# Side-chain changes in a minibinder against a TetR regulatory protein

The binder covers a largely helical surface of the regulatory protein TetR from Gracilinema caldarium, where aromatic and aliphatic side chains are bordered by charged ones. The binder itself is a 64-residue miniprotein with three helices. All structures and outcomes here are model predictions, untested by experiment.

Target sequence: MLVLPIMGILERRIRERQRRVEEILEGAKRIFSTKGFTNTTMNDIADSSELSRRTVYLYFNSKEQVSLAITAAALKELSQIFGRIAKEEGTAFERLGHIIEAYQDMMAEDQAKFQFFVSFTENARSVPKDCEEFVSCEQSLLTIEHIIANLLQQGLAEGSLQFSEDPKYLAALLTFMVHSLAAASISYKGIFSNFDDTFITSLFTGSLQIIKQYVQPKQRQEP

Starting binder: MSLEDWSLVGILRAVIDDDAEGIKALYRRMLEEYERTGSPVVFGFLVSLYPAYDRVVRRERRRR

The predicted pose of the binder on its target:
């Protein structure tokens, strides 16, 4: 008679939970994009996921917590992408450019992910700060900030970047500004006739290029 | 609170929690930095933090 290992049982339960969470998040993404976050209820999320409301509540207490779970997955992916770029060959200036490009590509490819990035602070207000989703968001944000700070430090040391601020301080300033710009861009979408997706993309792209120029060595003559 | 001690996560937690004393202290410190340096990055940060600052200041006025 074979006895299953306790670790095998636990691994199966973890995979089943992860699969169920993924079903809920995919259903939530669909209904959020259809009804908007404000108008979506937990019943709508359950219906979109083809699950009972009771089943959804086993995993999440609110739509804000569901939104944070979507944000956490997106931030983890972004932190992994930025971590790979930070290890590439080339100057810190070149790698910063690739980080900016990767962020722009994510925004263009999946604007739903971008929407959940920019809703983070508002949705987090009603969620316990010790919950798994908030802790995961924090860990990914710490990783991203650390990557940027290290890149800025490397750029100063090798001479491919120039700025007067402490690298950790500047990383905090720049990452907070990028988050806030993204949030403002989404808030104004649809309010003004010239704030369509093309304009928002151009504004955000231009702002990232201004940041890049800020840290570029100033002694170079640019045409 | 030292400017060098601030992190993205620390700023976001202060904003999320409506930490009036933390937000006001950060805003005033950065305003002094802008007045000293004229830095466009510091200006951009002040603009970015202003909604949180305004919210906590207005809340304090309403309680009085």
């Amino acid at each position: 008679m074979l006895v299953l290992p306790i670790m095998g049982i636990l691994e199966r339960r973890i995979r089943e939970r992860q699969r169920r969470v993924e079903e809920i998040l995919e259903g939530a993404k669909r209904i959020f994009s259809t009804k908007g976050f404000t108008n979506t209820t937990m019943n709508d999320i359950a219906d979109s996921s083809e699950l009972s409301r009771r089943t959804v509540y086993l995993y999440f207490n609110s739509k804000e917590q569901v939104s944070l779970a979507i944000t956490a997955a997106a931030l983890k992916e972004l932190s992994q992408i930025f971590g790979r770029i930070a290890k590439e060959e080339g100057t810190a200036f070149e790698r910063l450019g690739h980080i900016i490009e990767a962020y722009q590509d994510m925004m263009a490819e999946d604007q739903a992910k971008f929407q959940f990035f920019v809703s983070f602070t508002e949705n987090a207000r009603s969620v316990p700060k010790d919950c798994e989703e908030f802790v995961s968001c924090e860990q990914s944000l710490l990783t991203i900030e650390h990557i940027i700070a290290n890149l800025l430090q490397q750029g100063l040391a090798e001479g491919s970047l120039q700025f007067s601020e402490d690298p950790k301080y500047l990383a905090a300033l720049l990452t907070f500004m990028v988050h806030s710009l993204a949030a403002a861009s989404i808030s104004y979408k649809g309010i003004f006739s010239n704030f369509d997706d093309t304009f928002i993309t151009s504004l955000f792209t231009g702002s990232l290029q201004i940041i890049k120029q800020y840290v570029q060595p100033k002694q170079r003559q640019e045409p | 609170m030292s400017l060098e001690d601030w992190s993205l996560v620390g700023i976001l937690r202060a904003v999320i929690d409506d930490d009036a004393e933390g937000i006001k202290a950060l805003y005033r410190r950065m305003l002094e930095e802008y007045e000293r340096t004229g830095s466009p990055v510091v200006f951009g940060f002040l603009v970015s933090l202003y909604p949180a600052y305004d919210r906590v200041v207005r809340r304090e006025r309403r309680r009085r």

Each design is compared with the reference, the best binder up to that point, and its changes are kept only if it improves on that reference. Changes come in pairs, so their individual effects remain uncertain.

## Helix 1 and its flanking loops

The first design is I11L+I16E. Binder I11 rests on target F176, while I16 nestles among target F120, T121, A124, R125, K129 and F134. Against the reference, the predicted advantage lies heavily with the reference. The model cannot place the variant reliably, so its contacts are unknown. Burying a glutamate's charge in a mostly nonpolar site is a plausible cost.

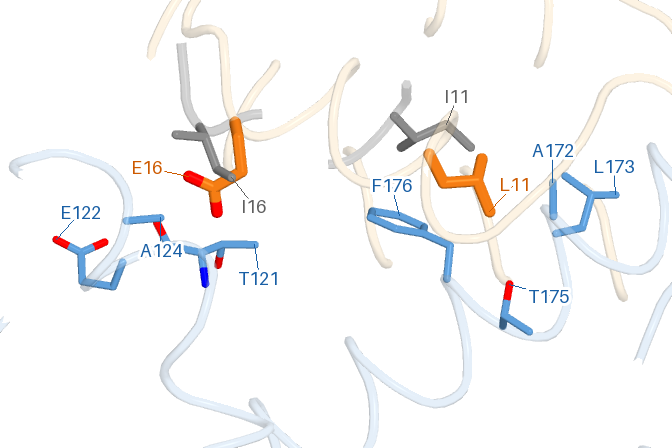
I11L+I16E laid onto the earlier pose near target T121, A124 and F176, with old side chains gray, new ones orange and target residues blue. In every panel, a dashed line is a polar contact in that particular model; a bond that most other predictions lack is treated as absent in the text.

L3F+D18E alters two loop residues: L3 touches target Y169, and D18 forms a salt bridge with target R125. What the pair does to predicted binding is essentially nothing, and the reference stands. F3 finds no stable partner, while E18 keeps the salt bridge and also lies against R125. Either acid length appears able to reach the arginine.

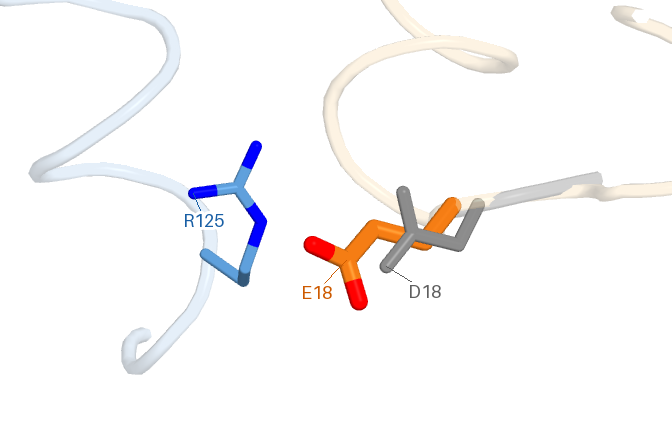
D18E beside target R125.

L3M+I16L again replaces the residues on target Y169 and in the site around F120. Applied to the reference, it disfavors binding in the model. M3 shifts to target K168, and L16 keeps a backbone hydrogen bond to R125 but no longer packs against that residue or F120. Leucine branches farther from the backbone than isoleucine and may fill the site less well.

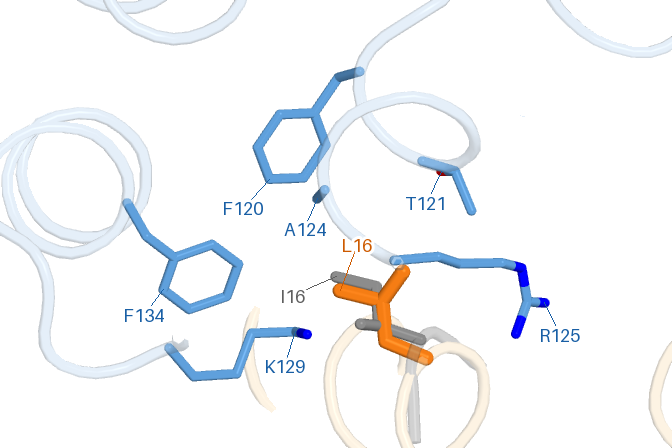
I16L among target F120, T121, A124, R125, K129 and F134.

V15R+I16P changes neighbors whose backbones both hydrogen-bond to target R125. Under this pair, predicted affinity drops sharply. No reliable pose emerges. Proline may distort the end of helix 1, and an arginine could be repelled by R125.

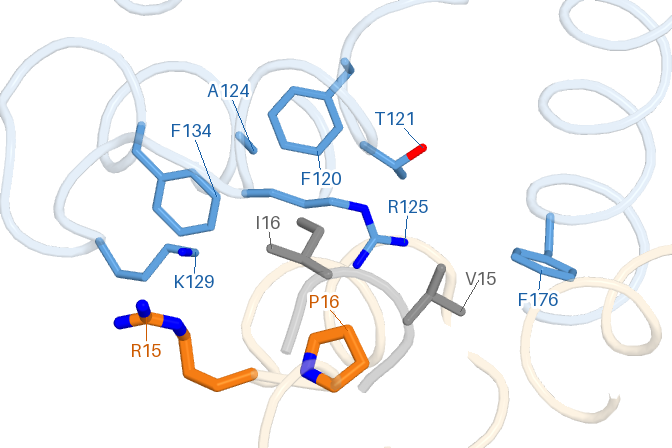
V15R+I16P laid onto the earlier pose near target F120, R125, F134 and F176.

## Helix 3 and the end of helix 1

F45V+S48L involves binder F45, which lies on target L173 and F176, and S48, which also meets F176. When these changes enter the binder, computed affinity falls steeply. V45 keeps both partners, but L48 leaves F176 for target M177, S180 and L181, and the D18 salt bridge disappears. The bulkier residue at 48 may push the binder out of position.

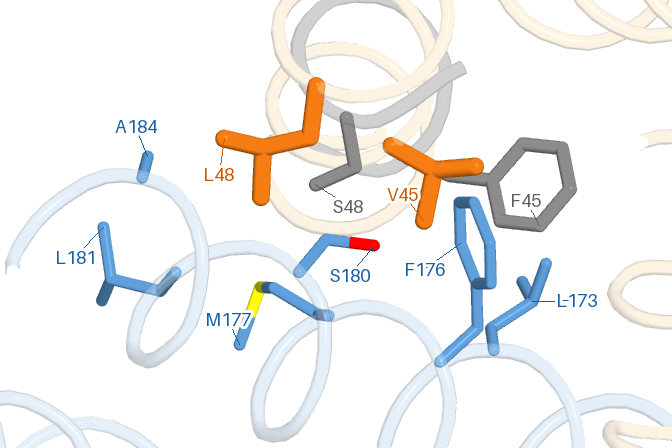
F45V+S48L against target L173, F176, M177, S180 and L181.

V15A+G44Y changes V15, with its backbone bond to target R125, and G44, which only grazes target M177. In the predicted comparison, the reference has the advantage. A15 retains the bond and Y44 packs against M177, but binder L8 loses target L141 and M30 loses L173. Room for the tyrosine may come at the expense of packing elsewhere.

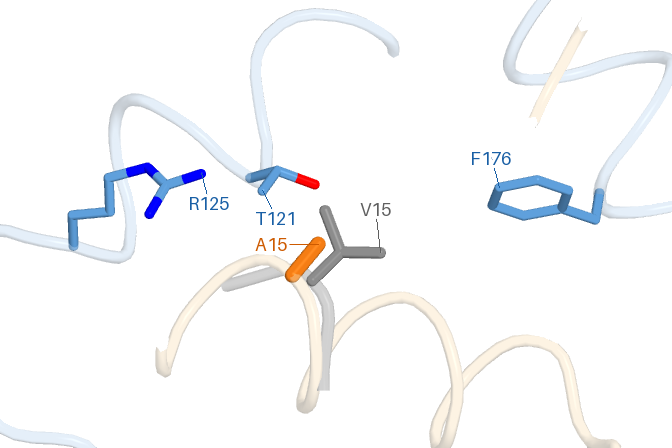
V15A near target T121, R125 and F176.

V15I+F45V revisits the valine bonded to target R125 and the phenylalanine on L173 and F176. The modelled effect is to improve binding, and this design becomes the reference. I15 keeps the backbone bond and adds packing on target T121 and F176, while V45 holds the contacts of F45. Elsewhere, binder E33 gains a hydrogen bond to Y169, P40 reaches I210 and V47 reaches Y188. The larger residue at 15 probably fills unused space. F45V also appears in the earlier loss, which suggests that S48L was the problem there.

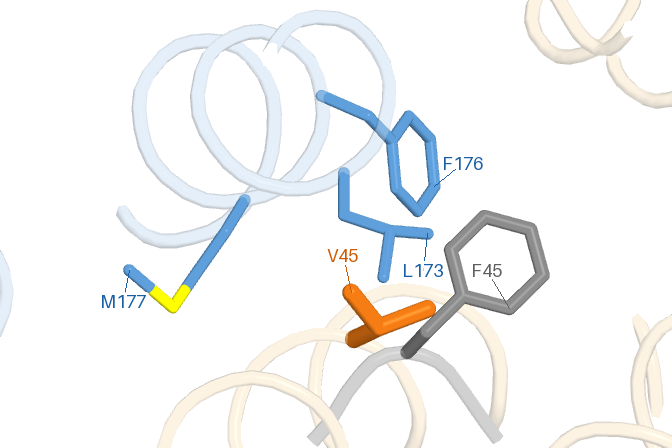
F45V beside target L173, F176 and M177.

L3M+I16L is now tested on this reference, where L3 still touches target Y169 and I16 still reaches F120. The pair strongly disfavors predicted binding. M3 stays on Y169 this time, but L16 again misses F120, and helix 3 loses its contacts with target I210 and Y188. The recurring loss of F120 points to position 16, although neither design isolates it.

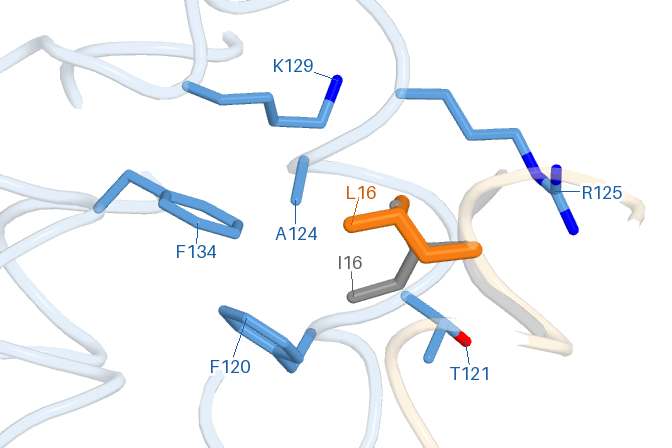
I16L in the site formed by target F120, T121, A124, R125, K129 and F134.

L3E+I15L replaces the leucine on target Y169 and the isoleucine on T121 and F176. Under these changes, modelled affinity goes far down. E3 only brushes target D166, a like charge, and L15 keeps F176 but gives up T121. The D18 salt bridge and E33 hydrogen bond also vanish. Charge repulsion and a poorer fit at 15 may both contribute.

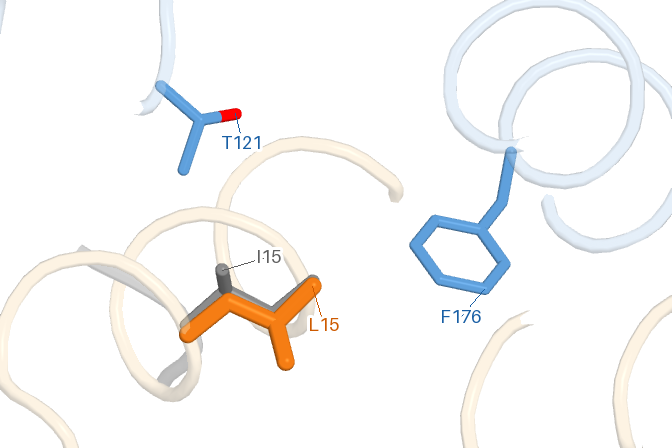
I15L near target T121 and F176.

P40M+Y50V affects P40, which sits on target I210 and Y214, and Y50, which leans on target Y188. With this pair in the binder, predicted affinity falls. Neither new residue holds a lasting contact, and V47 and P51 lose Y188 and A184, respectively. The rigid proline and broad tyrosine probably help seat helix 3.

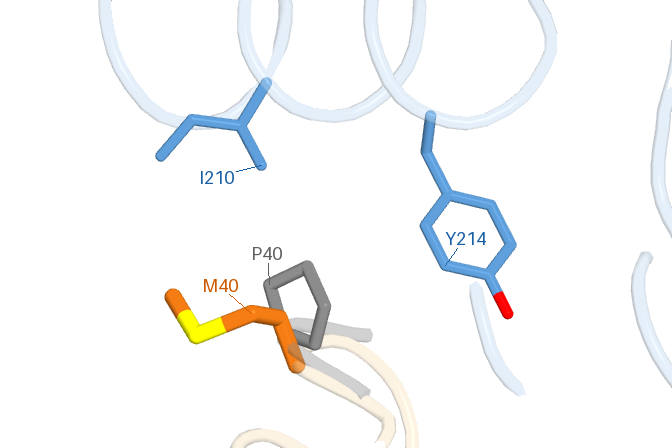
P40M near target I210 and Y214.

## The N-terminal loop and the surface from Y169 to F176

W6V+V42A shrinks W6, which contacts target Y169 and L173, and V42, which has no persistent target partner. The predicted advantage goes to the variant, which becomes the reference. V6 keeps only Y169, and A42 remains out of contact. Binder M30 now reaches L173 and V41 reaches L170, though helix 3 lets go of Y188 and A184. Smaller side chains may let the binder settle closer around L173, but the contacts do not clearly explain the gain.

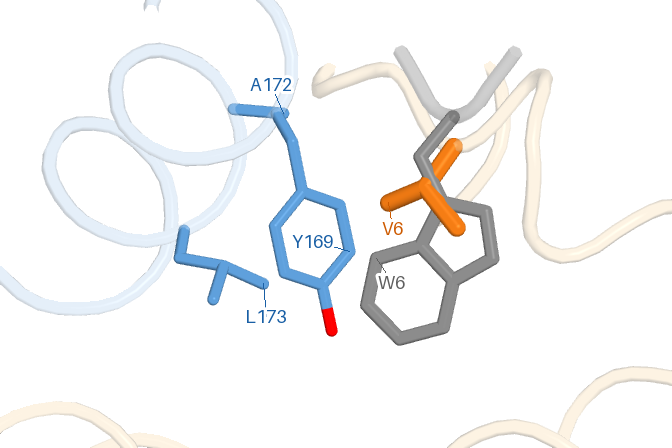
W6V beside target Y169, A172 and L173.

I11L+M30L replaces the isoleucine on target F176 and the methionine on L173. The computed effect is a large reduction in binding. L11 still meets F176, but L30 hardly reaches L173 or Y169. Binder I16 and D18 lose their polar links to R125, and E33 loses its bond to Y169. The shorter reach of leucine at 30 is one possible cause; I11L, now present in two large losses, is another.

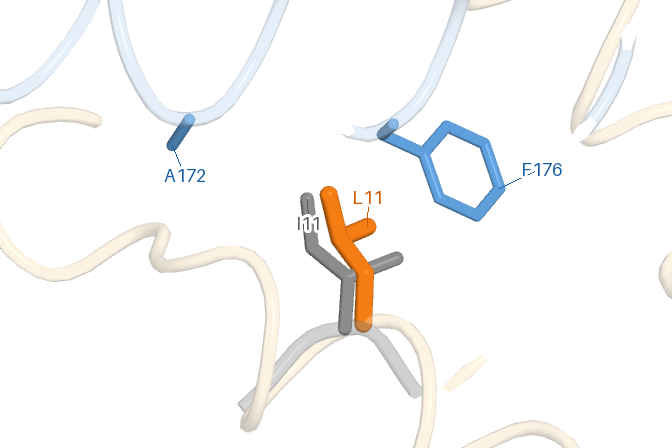
I11L near target A172 and F176.

V45I+S48T adds a carbon to each of two residues that touch target F176, with V45 also on L173. Applied to the reference, the pair weakens predicted binding. Both leave F176: I45 lies on L173 and M177, and T48 on S180. As with S48L, extra bulk at 48 seems to draw that position away from the aromatic ring.

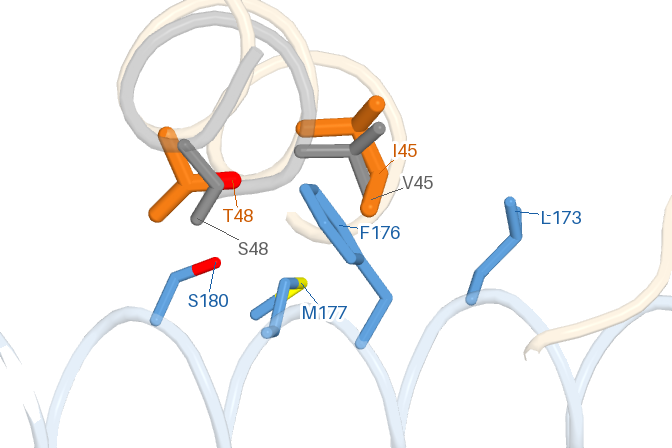
V45I+S48T among target L173, F176, M177 and S180.

L8F+I11V changes L8, which packs against target L141, E145, T175 and F176, and I11, also on F176. Under this pair, expected affinity declines sharply. Yet F8 keeps all those partners and adds H179, and V11 still touches F176. The contacts do not account for the loss, though crowding at 8 or underfilling at 11 could.

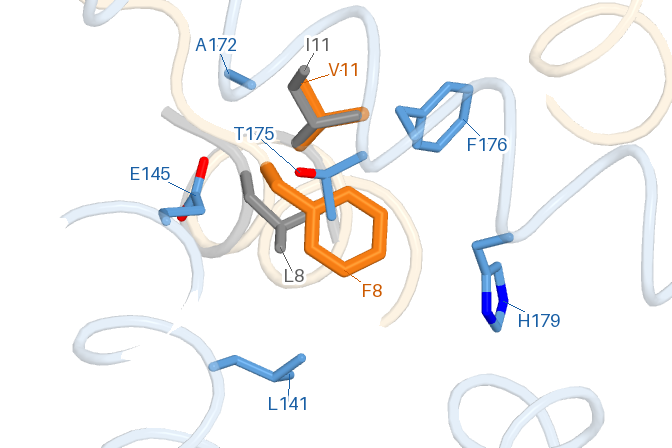
L8F+I11V near target L141, E145, T175, F176 and H179.

L3I+R29F changes L3, which has no stable contact in this reference, and R29, which lies against target Y169. With both in place, predicted affinity rises, and the design becomes the reference. I3 packs on target D166 and Y169, F29 stays on Y169, and V41 and V45 gain M177, while the E33 hydrogen bond is lost. More nonpolar packing around the tyrosine ring is a likely benefit.

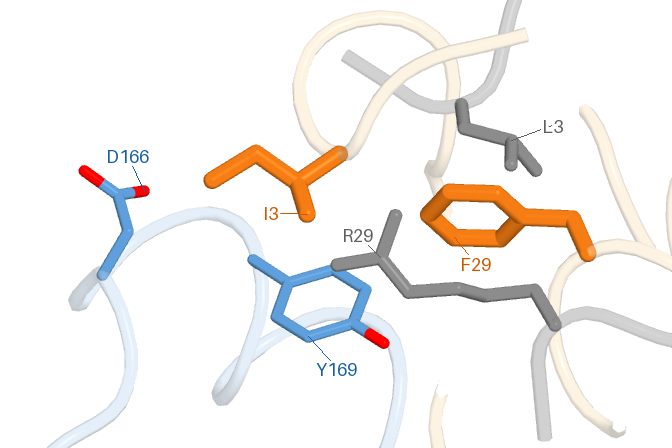
L3I+R29F around target D166 and Y169.

I3R+I11M replaces the isoleucine on target D166 and Y169 and the one on F176. The variant has the predicted advantage over the reference and is kept. R3 packs on Y169, and M11 spans target A172 and F176. Binder L8 gains H179, V47 gains L181, and the E33 bond returns. Unbranched methionine may fit where leucine and valine do not. Arginine may suit the nearby acidic E165 and D166, although no salt bridge is seen.

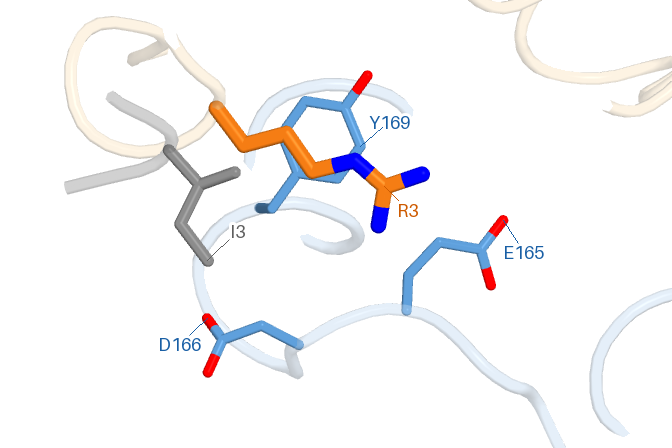
I3R near target E165, D166 and Y169.

## The resulting interface

This last design is the best overall. It differs from the start by L3R+W6V+I11M+V15I+R29F+V42A+F45V, has a confidently modelled interface, and is predicted to bind far better.

Final binder: MSREDVSLVGMLRAIIDDDAEGIKALYRFMLEEYERTGSPVAFGVLVSLYPAYDRVVRRERRRR

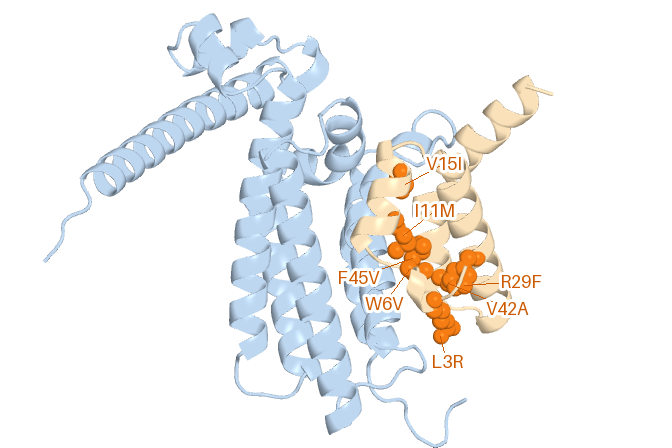
The final complex, with the target pale blue, the binder pale orange and side chains that differ from the start as orange spheres.

The predictions favor a closely fitted nonpolar collar around target F176, made of binder L8, M11, L12, I15, V45 and L49, with a small serine at 48. They also favor isoleucine at 16, reaching target F120, and methionine at 30, reaching L173. Target Y169 accommodates arginine at 3, a compact residue at 6, an aromatic at 29 and a hydrogen bond from E33. Along helix 3, P40 and V41 cover target Y214, while V47, Y50 and P51 meet Y188. At the polar edge, the final design retains backbone bonds from L8 to target E145 and from I15 to R125, and a salt bridge from R13 to E138.

With the caveat that every change has a partner, the predictions argue against glutamate, proline or leucine at 16, leucine or valine at 11, added bulk at 8, 44 or 48, an acid at 3, and replacing P40 and Y50. Exact side-chain shape appears to matter more here than added hydrophobic bulk.